The starting design was a nanobody of 120 residues, directed against a phage head-tail joining protein from Oxalobacter; the target sequence may represent a single domain of that protein.

Target: MAFTVEQFNAVEKALANGLLEVDYGGKRVRYRSMDELLRVRNLMRSELTASGLISGGNSNRGPAALAIFSRD

Starting nanobody: QVQLQESGGGLVQPGGSLRLSCTASESDSVIRYMGWYRQISGKERELVARINFILGNIDYSDSVKGRFTITRDNTKNTVYLQMNSLKRGDTAVYYCNAQIFLNGIIQNIWGQGTQVTVSS

Co-folded model of the target and the binder:
Amino acid sequence: MAFTVEQFNAVEKALANGLLEVDYGGKRVRYRSMDELLRVRNLMRSELTASGLISGGNSNRGPAALAIFSRD
Amino acid sequence: QVQLQESGGGLVQPGGSLRLSCTASESDSVIRYMGWYRQISGKERELVARINFILGNIDYSDSVKGRFTITRDNTKNTVYLQMNSLKRGDTAVYYCNAQIFLNGIIQNIWGQGTQVTVSS
């Protein structure tokens, strides 16, 4: 598996704050645009959903989606 | 569609240096990995060096560690391979590779290859 839920959450946090820099556990990566970061987020969501670590990225059932993002 | 432009390579004496360059055309794809593989005559294509464009990690084969350095241009889809202390065993065709994600599909895009010859 190429990505972790923690890495996905880091991207989501950067997007929510309008930032182009993501901190992956102390390693900072700067992206060229919000469009690029959105595409990175979508790739991470696709892989994590396929591996069953998160639900389809848009849970309609409320709190269960937050618990899935926390997967521990 | 993503296309790769390669440059560099050539003939050099042992102990010499060469620098390869590879640029991926802009697109809606996400580059996951970009770097070089090589094919030494009579052998299978093997990884030389690559950068994870998403997470920033760099992988080197053991045979080139300490002699080759891969870097990225932060403003565009370009990678450079600085090859120092070249040995006859480094003679090969070097292929730029980009692993991209586009339209839900992971694809490997390959360059045409660049000959590097180390000869006394």

All structures and verdicts on binding here came from prediction, and none from measurement. Residues are numbered sequentially along each chain, without an antibody numbering scheme.

The nanobody sat with all three binding loops against the target. In CDR1, D28 and V30 met R39 on a target helix, while the binder's R32 lay against target F3 and paired with target E47. The target's own R32 formed a salt bridge with binder E26 and a hydrogen bond with framework N77. In CDR2, I54 and L55 both covered target F3, and in CDR3, F101 rested on target L43. Each mutant was compared with the reference, meaning the best design up to that point.

R32I replaced the CDR1 arginine that lay against target F3 and formed the salt bridge with target E47. For binding to the target, the replacement was predicted to be beneficial, and this mutant became the reference. I32 packed against target M1 and L43. Binder Y33 and L55 also gained contact with M1, and I54 with L43. A compact hydrocarbon side chain probably let these nonpolar surfaces close together, which was worth more than the ion pair.

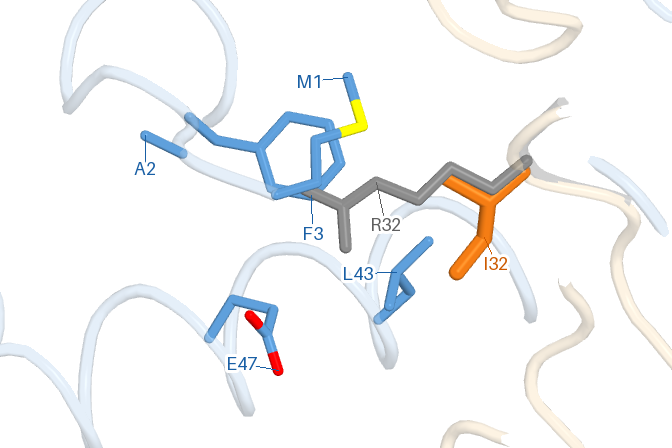
R32I near target M1, F3, L43 and E47, with the old side chain in gray, the new one in orange and target residues in blue. Only one of the repeated predictions is pictured each time, with dashes for its possible hydrogen bonds; the text goes by what most predictions agree on, which may be fewer bonds.

D28N removed the charge from a CDR1 residue that, in the new reference, held target R39 through a backbone hydrogen bond and a salt bridge. The mutant's predicted binding paralleled that of the reference, which was retained. N28 kept the backbone bond, added another hydrogen bond to R39 and packed against it, although binder F101 lost touch with target S46. A neutral amide could apparently stand in for the carboxylate.

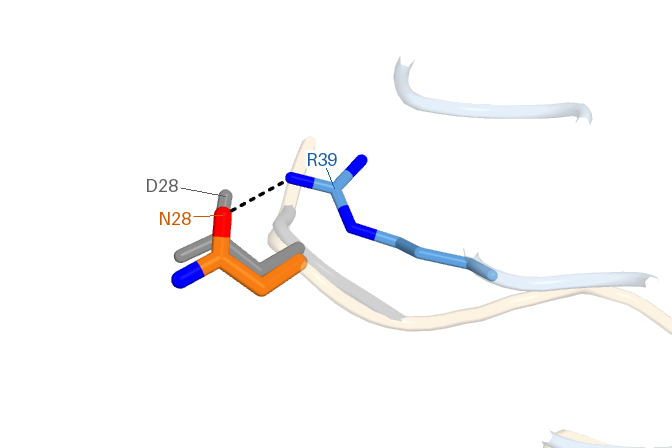
D28N beside target R39.

N57S shortened a CDR2 residue that only grazed target K27. The mutant was predicted to be neither a stronger nor a weaker binder than the reference, and was not kept. Serine brushed K27 just as lightly, suggesting that neither small polar side chain contributed much.

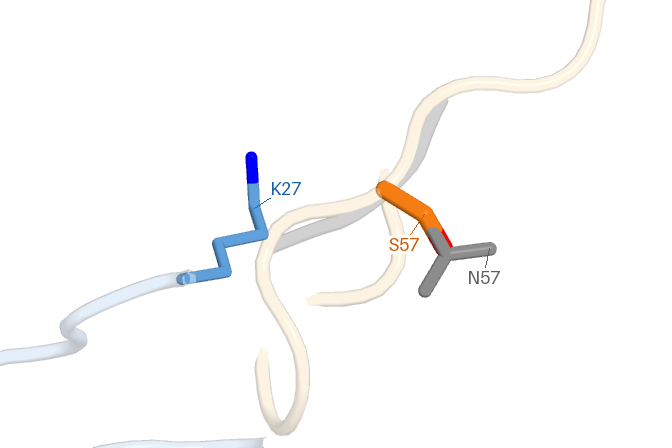
N57S and target K27.

D28G+I54H altered two loops at once. D28 was paired with target R39, while I54 packed against target F3, V40 and L43 and made a backbone hydrogen bond to Y31. The combination was predicted to be severely detrimental, and no reliable binding arrangement emerged. Histidine may have been too polar for the greasy patch, or glycine may have loosened CDR1; the two effects could not be separated.

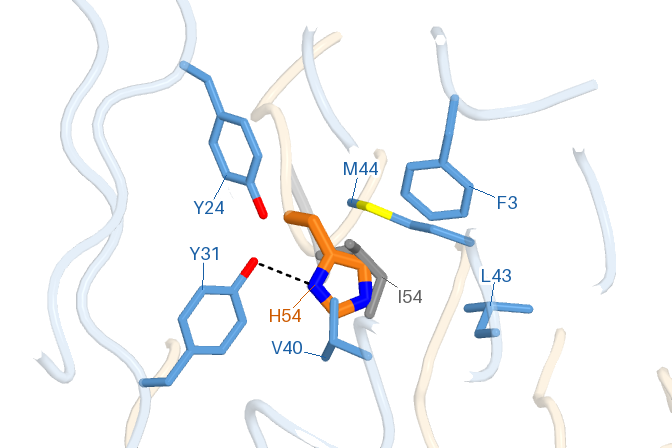
I54H among target F3, Y24, Y31, V40, L43 and M44.

E26Q+N52V changed the CDR1 glutamate that paired with target R32 and the CDR2 asparagine that lay against target M1. In predicted binding, the mutant fell far short of the reference. It could not be placed on the target with confidence. Glutamine gave up a charge and valine gave up side-chain hydrogen bonding, and either loss might have been responsible.

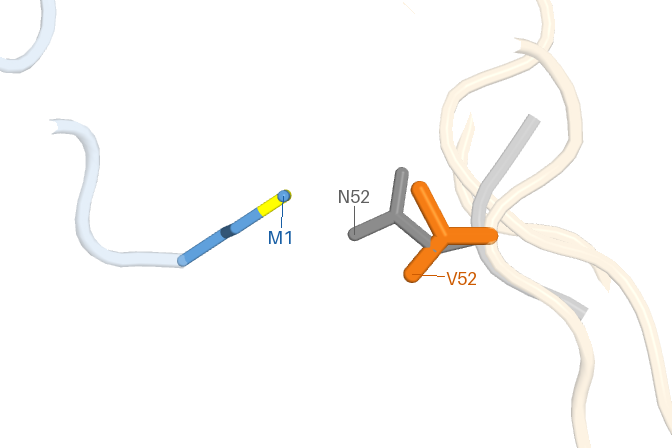
N52V near target M1, with the mutant laid onto the pose of the reference.

I32S put a small polar residue in place of the isoleucine that touched target M1 and L43. The mutant was predicted to be a weaker binder than the reference. S32 reached only M1. Binder V30 picked up L43, but I54 lost it, L55 lost M1, and F101 lost target S46. With both serine and arginine faring worse than isoleucine, position 32 appeared to need nonpolar bulk to hold the surrounding contacts together.

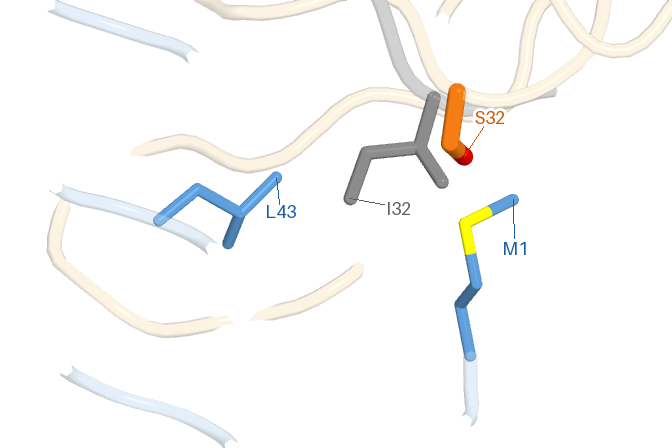
I32S with target M1 and L43.

L55G removed the CDR2 side chain that packed against target M1, F3, Q7 and Y24. The replacement was predicted to be strongly detrimental to binding. Glycine made only glancing contact with target Q7, Y24 and K27, and its neighbors rearranged. Binder I32 and Y33 let go of M1, Y33 and N52 engaged target A2, and V30 took over from I54 on target V40. These adjustments presumably could not make up for the space the leucine had filled.

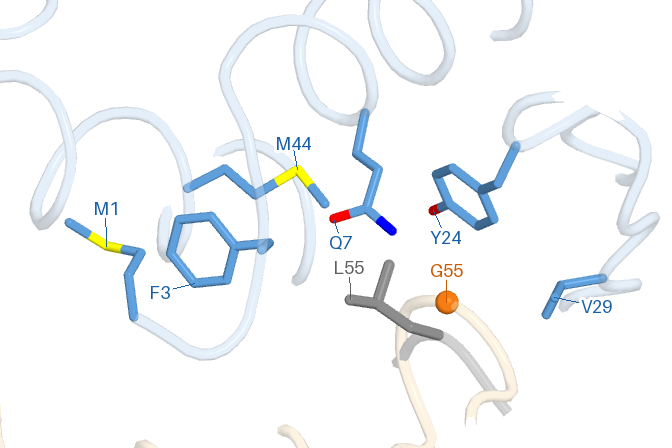
L55G amid target M1, F3, Q7, Y24, V29 and M44.

V30I+L55Q enlarged the CDR1 valine resting on target R39 and put an amide in place of the leucine on target M1, F3, Q7 and Y24. The mutant underperformed the reference by a wide margin in predicted binding, and its position on the target was left uncertain. Given the glycine result, a polar group at 55 was a plausible cause, although this pair alone could not establish it.

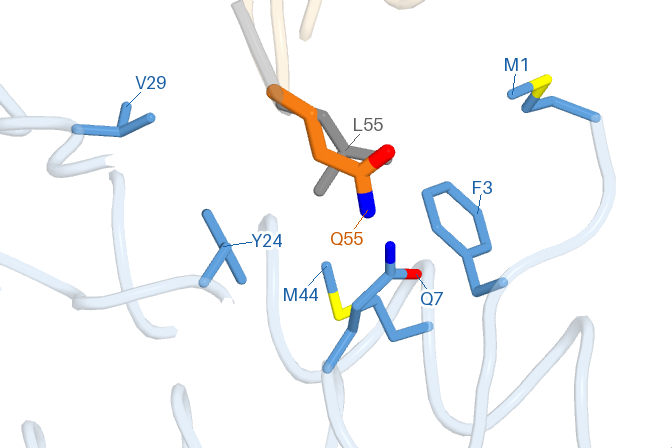
L55Q amid target M1, F3, Q7, Y24, V29 and M44.

N52M changed only the CDR2 asparagine that touched target M1. The mutant was predicted to be a much weaker binder than the reference, with no dependable model of the complex. That modest contact did not explain so large a loss. Since the earlier mutant carrying valine here had also fared badly, the asparagine's size or polarity may have supported the shape of the loop.

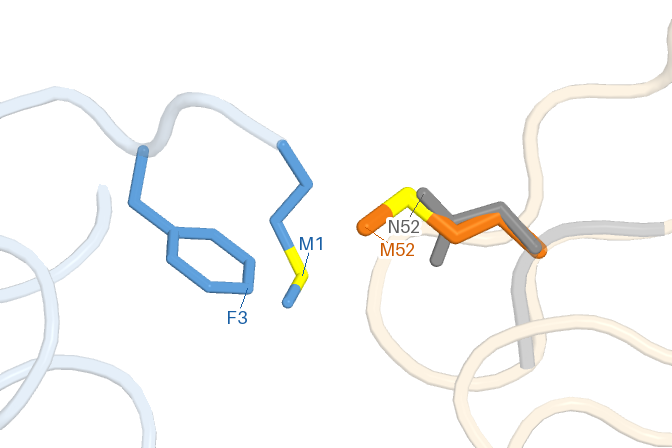
N52M near target M1 and F3.

E26D+V30I shortened the glutamate paired with target R32 and enlarged the valine on target R39. For binding, the pair was predicted to be detrimental. D26 made no lasting contact with the target, whereas I30 kept R39 and added target E36. Aspartate may have been too short to sustain the salt bridge, but isoleucine beside an acidic residue could also have carried a cost.

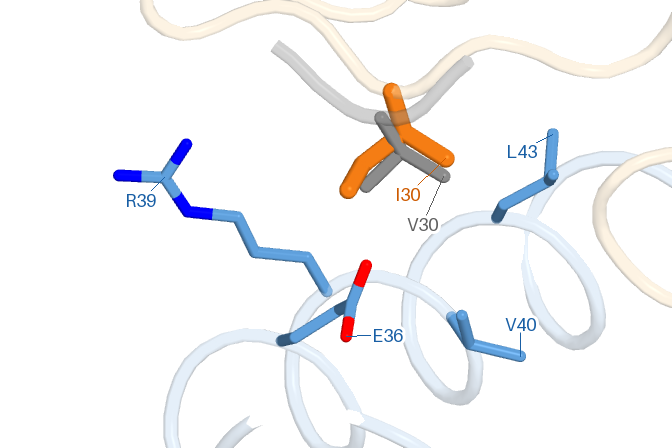
V30I with target E36, R39, V40 and L43.

V30L placed a leucine at the same CDR1 position, where valine touched only target R39. The mutant outperformed the reference in predicted binding and took its place, carrying R32I with it. L30 kept R39 and extended to V40 and L43 on the same helix. Leucine branches one carbon farther from the backbone than valine or isoleucine, which probably helped it reach this nonpolar surface.

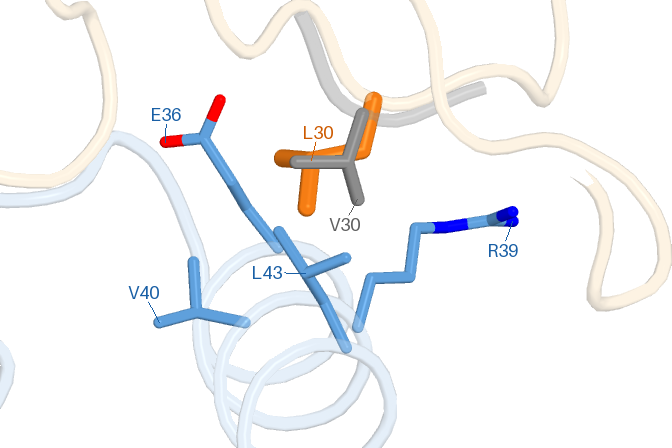
V30L with target E36, R39, V40 and L43.

Y33K exchanged the CDR1 tyrosine on target M1 for a lysine. The mutant was predicted to bind neither more strongly nor more weakly than the reference, so tyrosine stayed. K33 still packed against M1, perhaps through the hydrocarbon part of its side chain. The contact did not seem to require an aromatic ring.

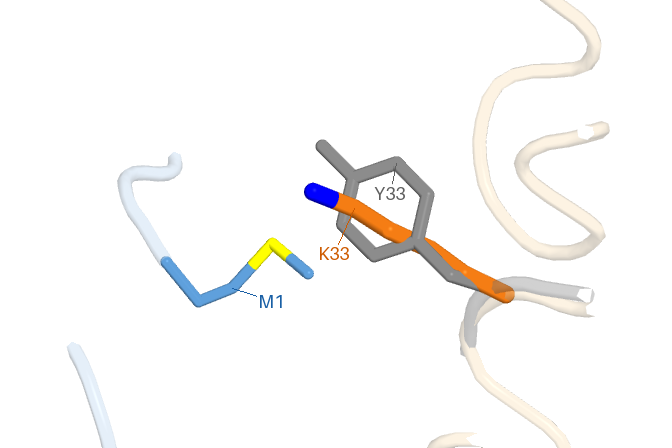
Y33K beside target M1.

L55T introduced a shorter, hydroxyl-bearing residue where leucine now touched target F3, Q7 and Y24. The replacement was predicted to be highly detrimental. T55 kept F3 and Y24 but lost Q7. Binder I32 gained F3, Y33 moved from target M1 to A2, and N52 formed a hydrogen bond with the A2 backbone. Threonine could have been too short, too polar, or both.

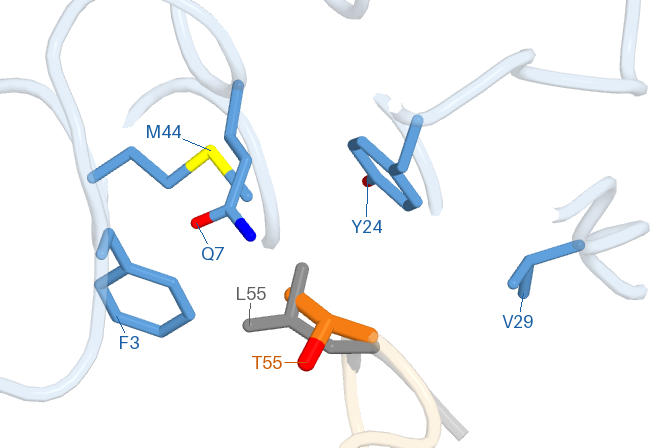
L55T among target F3, Q7, Y24, V29 and M44.

L55V gave the same position a residue shaped like threonine but wholly nonpolar, again replacing the leucine on target F3, Q7 and Y24. Its predicted binding lagged far behind that of the reference. V55 touched all three residues and made a backbone hydrogen bond to target K27, so its own contacts did not explain the loss. However, binder Y33 and N52 shifted toward target A2, as they had with glycine and threonine. Hydrophobicity alone seemed insufficient, and leucine's length was probably needed for a close fit.

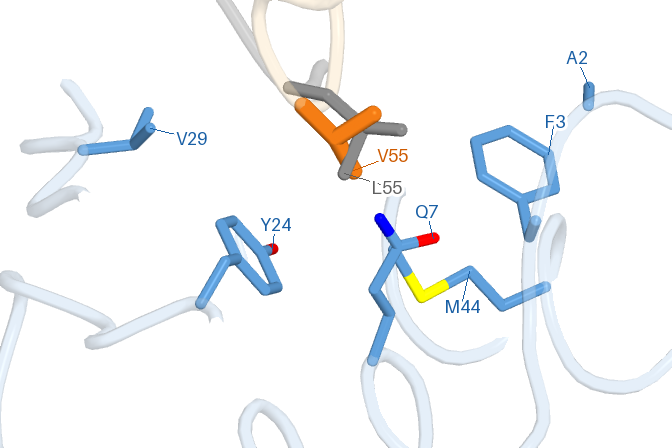
L55V among target A2, F3, Q7, Y24, V29 and M44.

G56Y added a large ring at the CDR2 glycine whose backbone was hydrogen-bonded to target K27. The mutant was predicted to be a weaker binder than the reference. Y56 packed against target V29 and bonded to the backbone of target R30, but the link to K27 was gone. The bulky side chain may have pushed the loop out of its preferred position along the target strand.

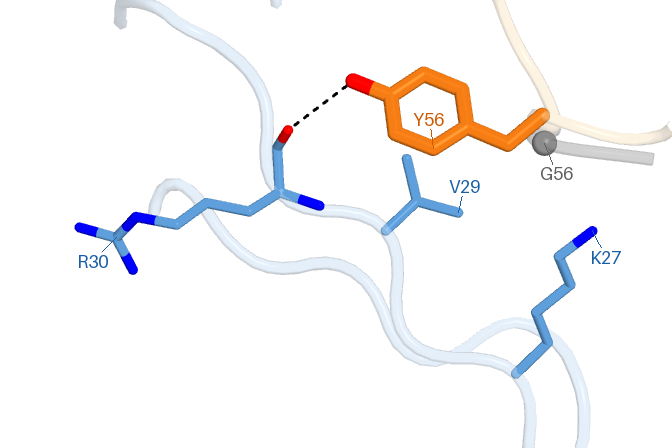
G56Y near target K27, V29 and R30.

F101V reduced the CDR3 phenylalanine that lay across target N42 and L43. For binding to the target, the replacement was predicted to be detrimental. V101 kept only L43, while binder I54 lost L43 and Y33 lost target M1. The broad ring probably both covered the helix and steadied the packing of the other loops.

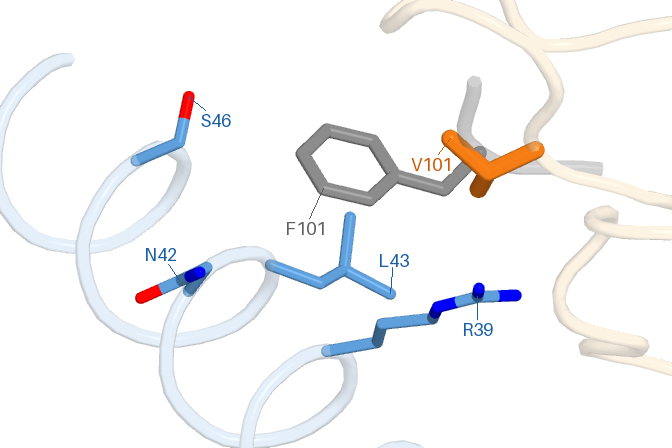
F101V with target R39, N42, L43 and S46.

D28E+G56A lengthened two residues by one carbon each. Both made backbone hydrogen bonds, D28 to target R39 and G56 to target K27. The mutant surpassed the reference in predicted binding and replaced it. E28 and A56 preserved those bonds and showed no new partners, so the contacts did not account for the gain. Alanine may have stiffened CDR2 without the crowding of tyrosine, or glutamate may have sat better near R39, but neither was tested alone.

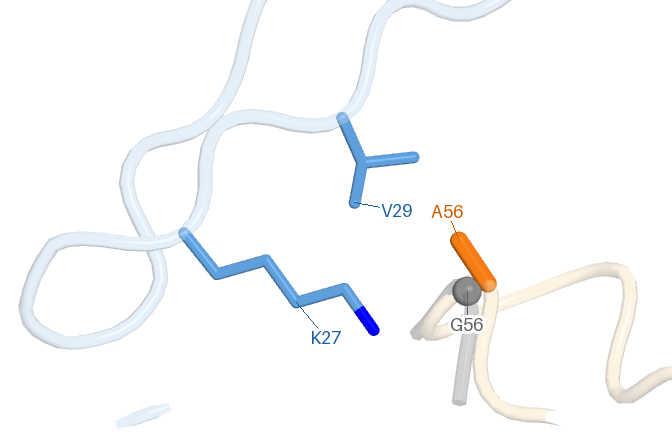
G56A beside target K27 and V29.

The best design overall was therefore D28E+V30L+R32I+G56A. It was predicted to bind far better than the starting nanobody, and its interface was modelled with confidence.

Final nanobody: QVQLQESGGGLVQPGGSLRLSCTASESESLIIYMGWYRQISGKERELVARINFILANIDYSDSVKGRFTITRDNTKNTVYLQMNSLKRGDTAVYYCNAQIFLNGIIQNIWGQGTQVTVSS

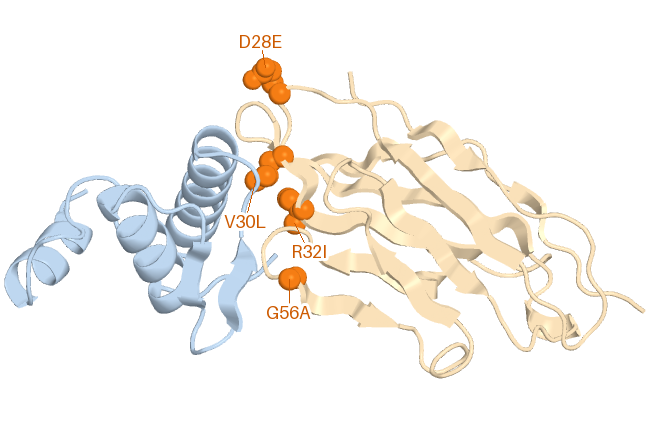
The whole final complex, with the target in pale blue, the binder in pale orange and the side chains that differ from the start as orange spheres.

Taken together, the predictions favored close nonpolar coverage of target M1 and F3 and of the helix face bearing V40 and L43. On the binder, this meant leucine at 30, isoleucine at 32 and phenylalanine at 101, with I54 spanning both patches and I106 meeting target L43 and E47. The most clearly demanding position was 55, where leucine fitted against target F3, Q7 and Y24 and even valine was a poor substitute.

Around this core, the predictions favored keeping the backbone hydrogen bonds from binder 28 to target R39, from 54 to Y31, and from 55 and 56 to K27. Position 56 suited a small residue, and 52 was best left as asparagine. A charge at 28 appeared dispensable, and positions 33 and 57 tolerated the replacements tried. The case for E26 remained open, since it was changed only in pairs and its salt bridge was absent from the final model, where target R32 still bonded to binder N77 but lay near the like charge of binder R72. The choices to avoid were arginine or serine at 32, shorter side chains at 55 and 101, a nonpolar residue at 52, and a bulky ring at 56.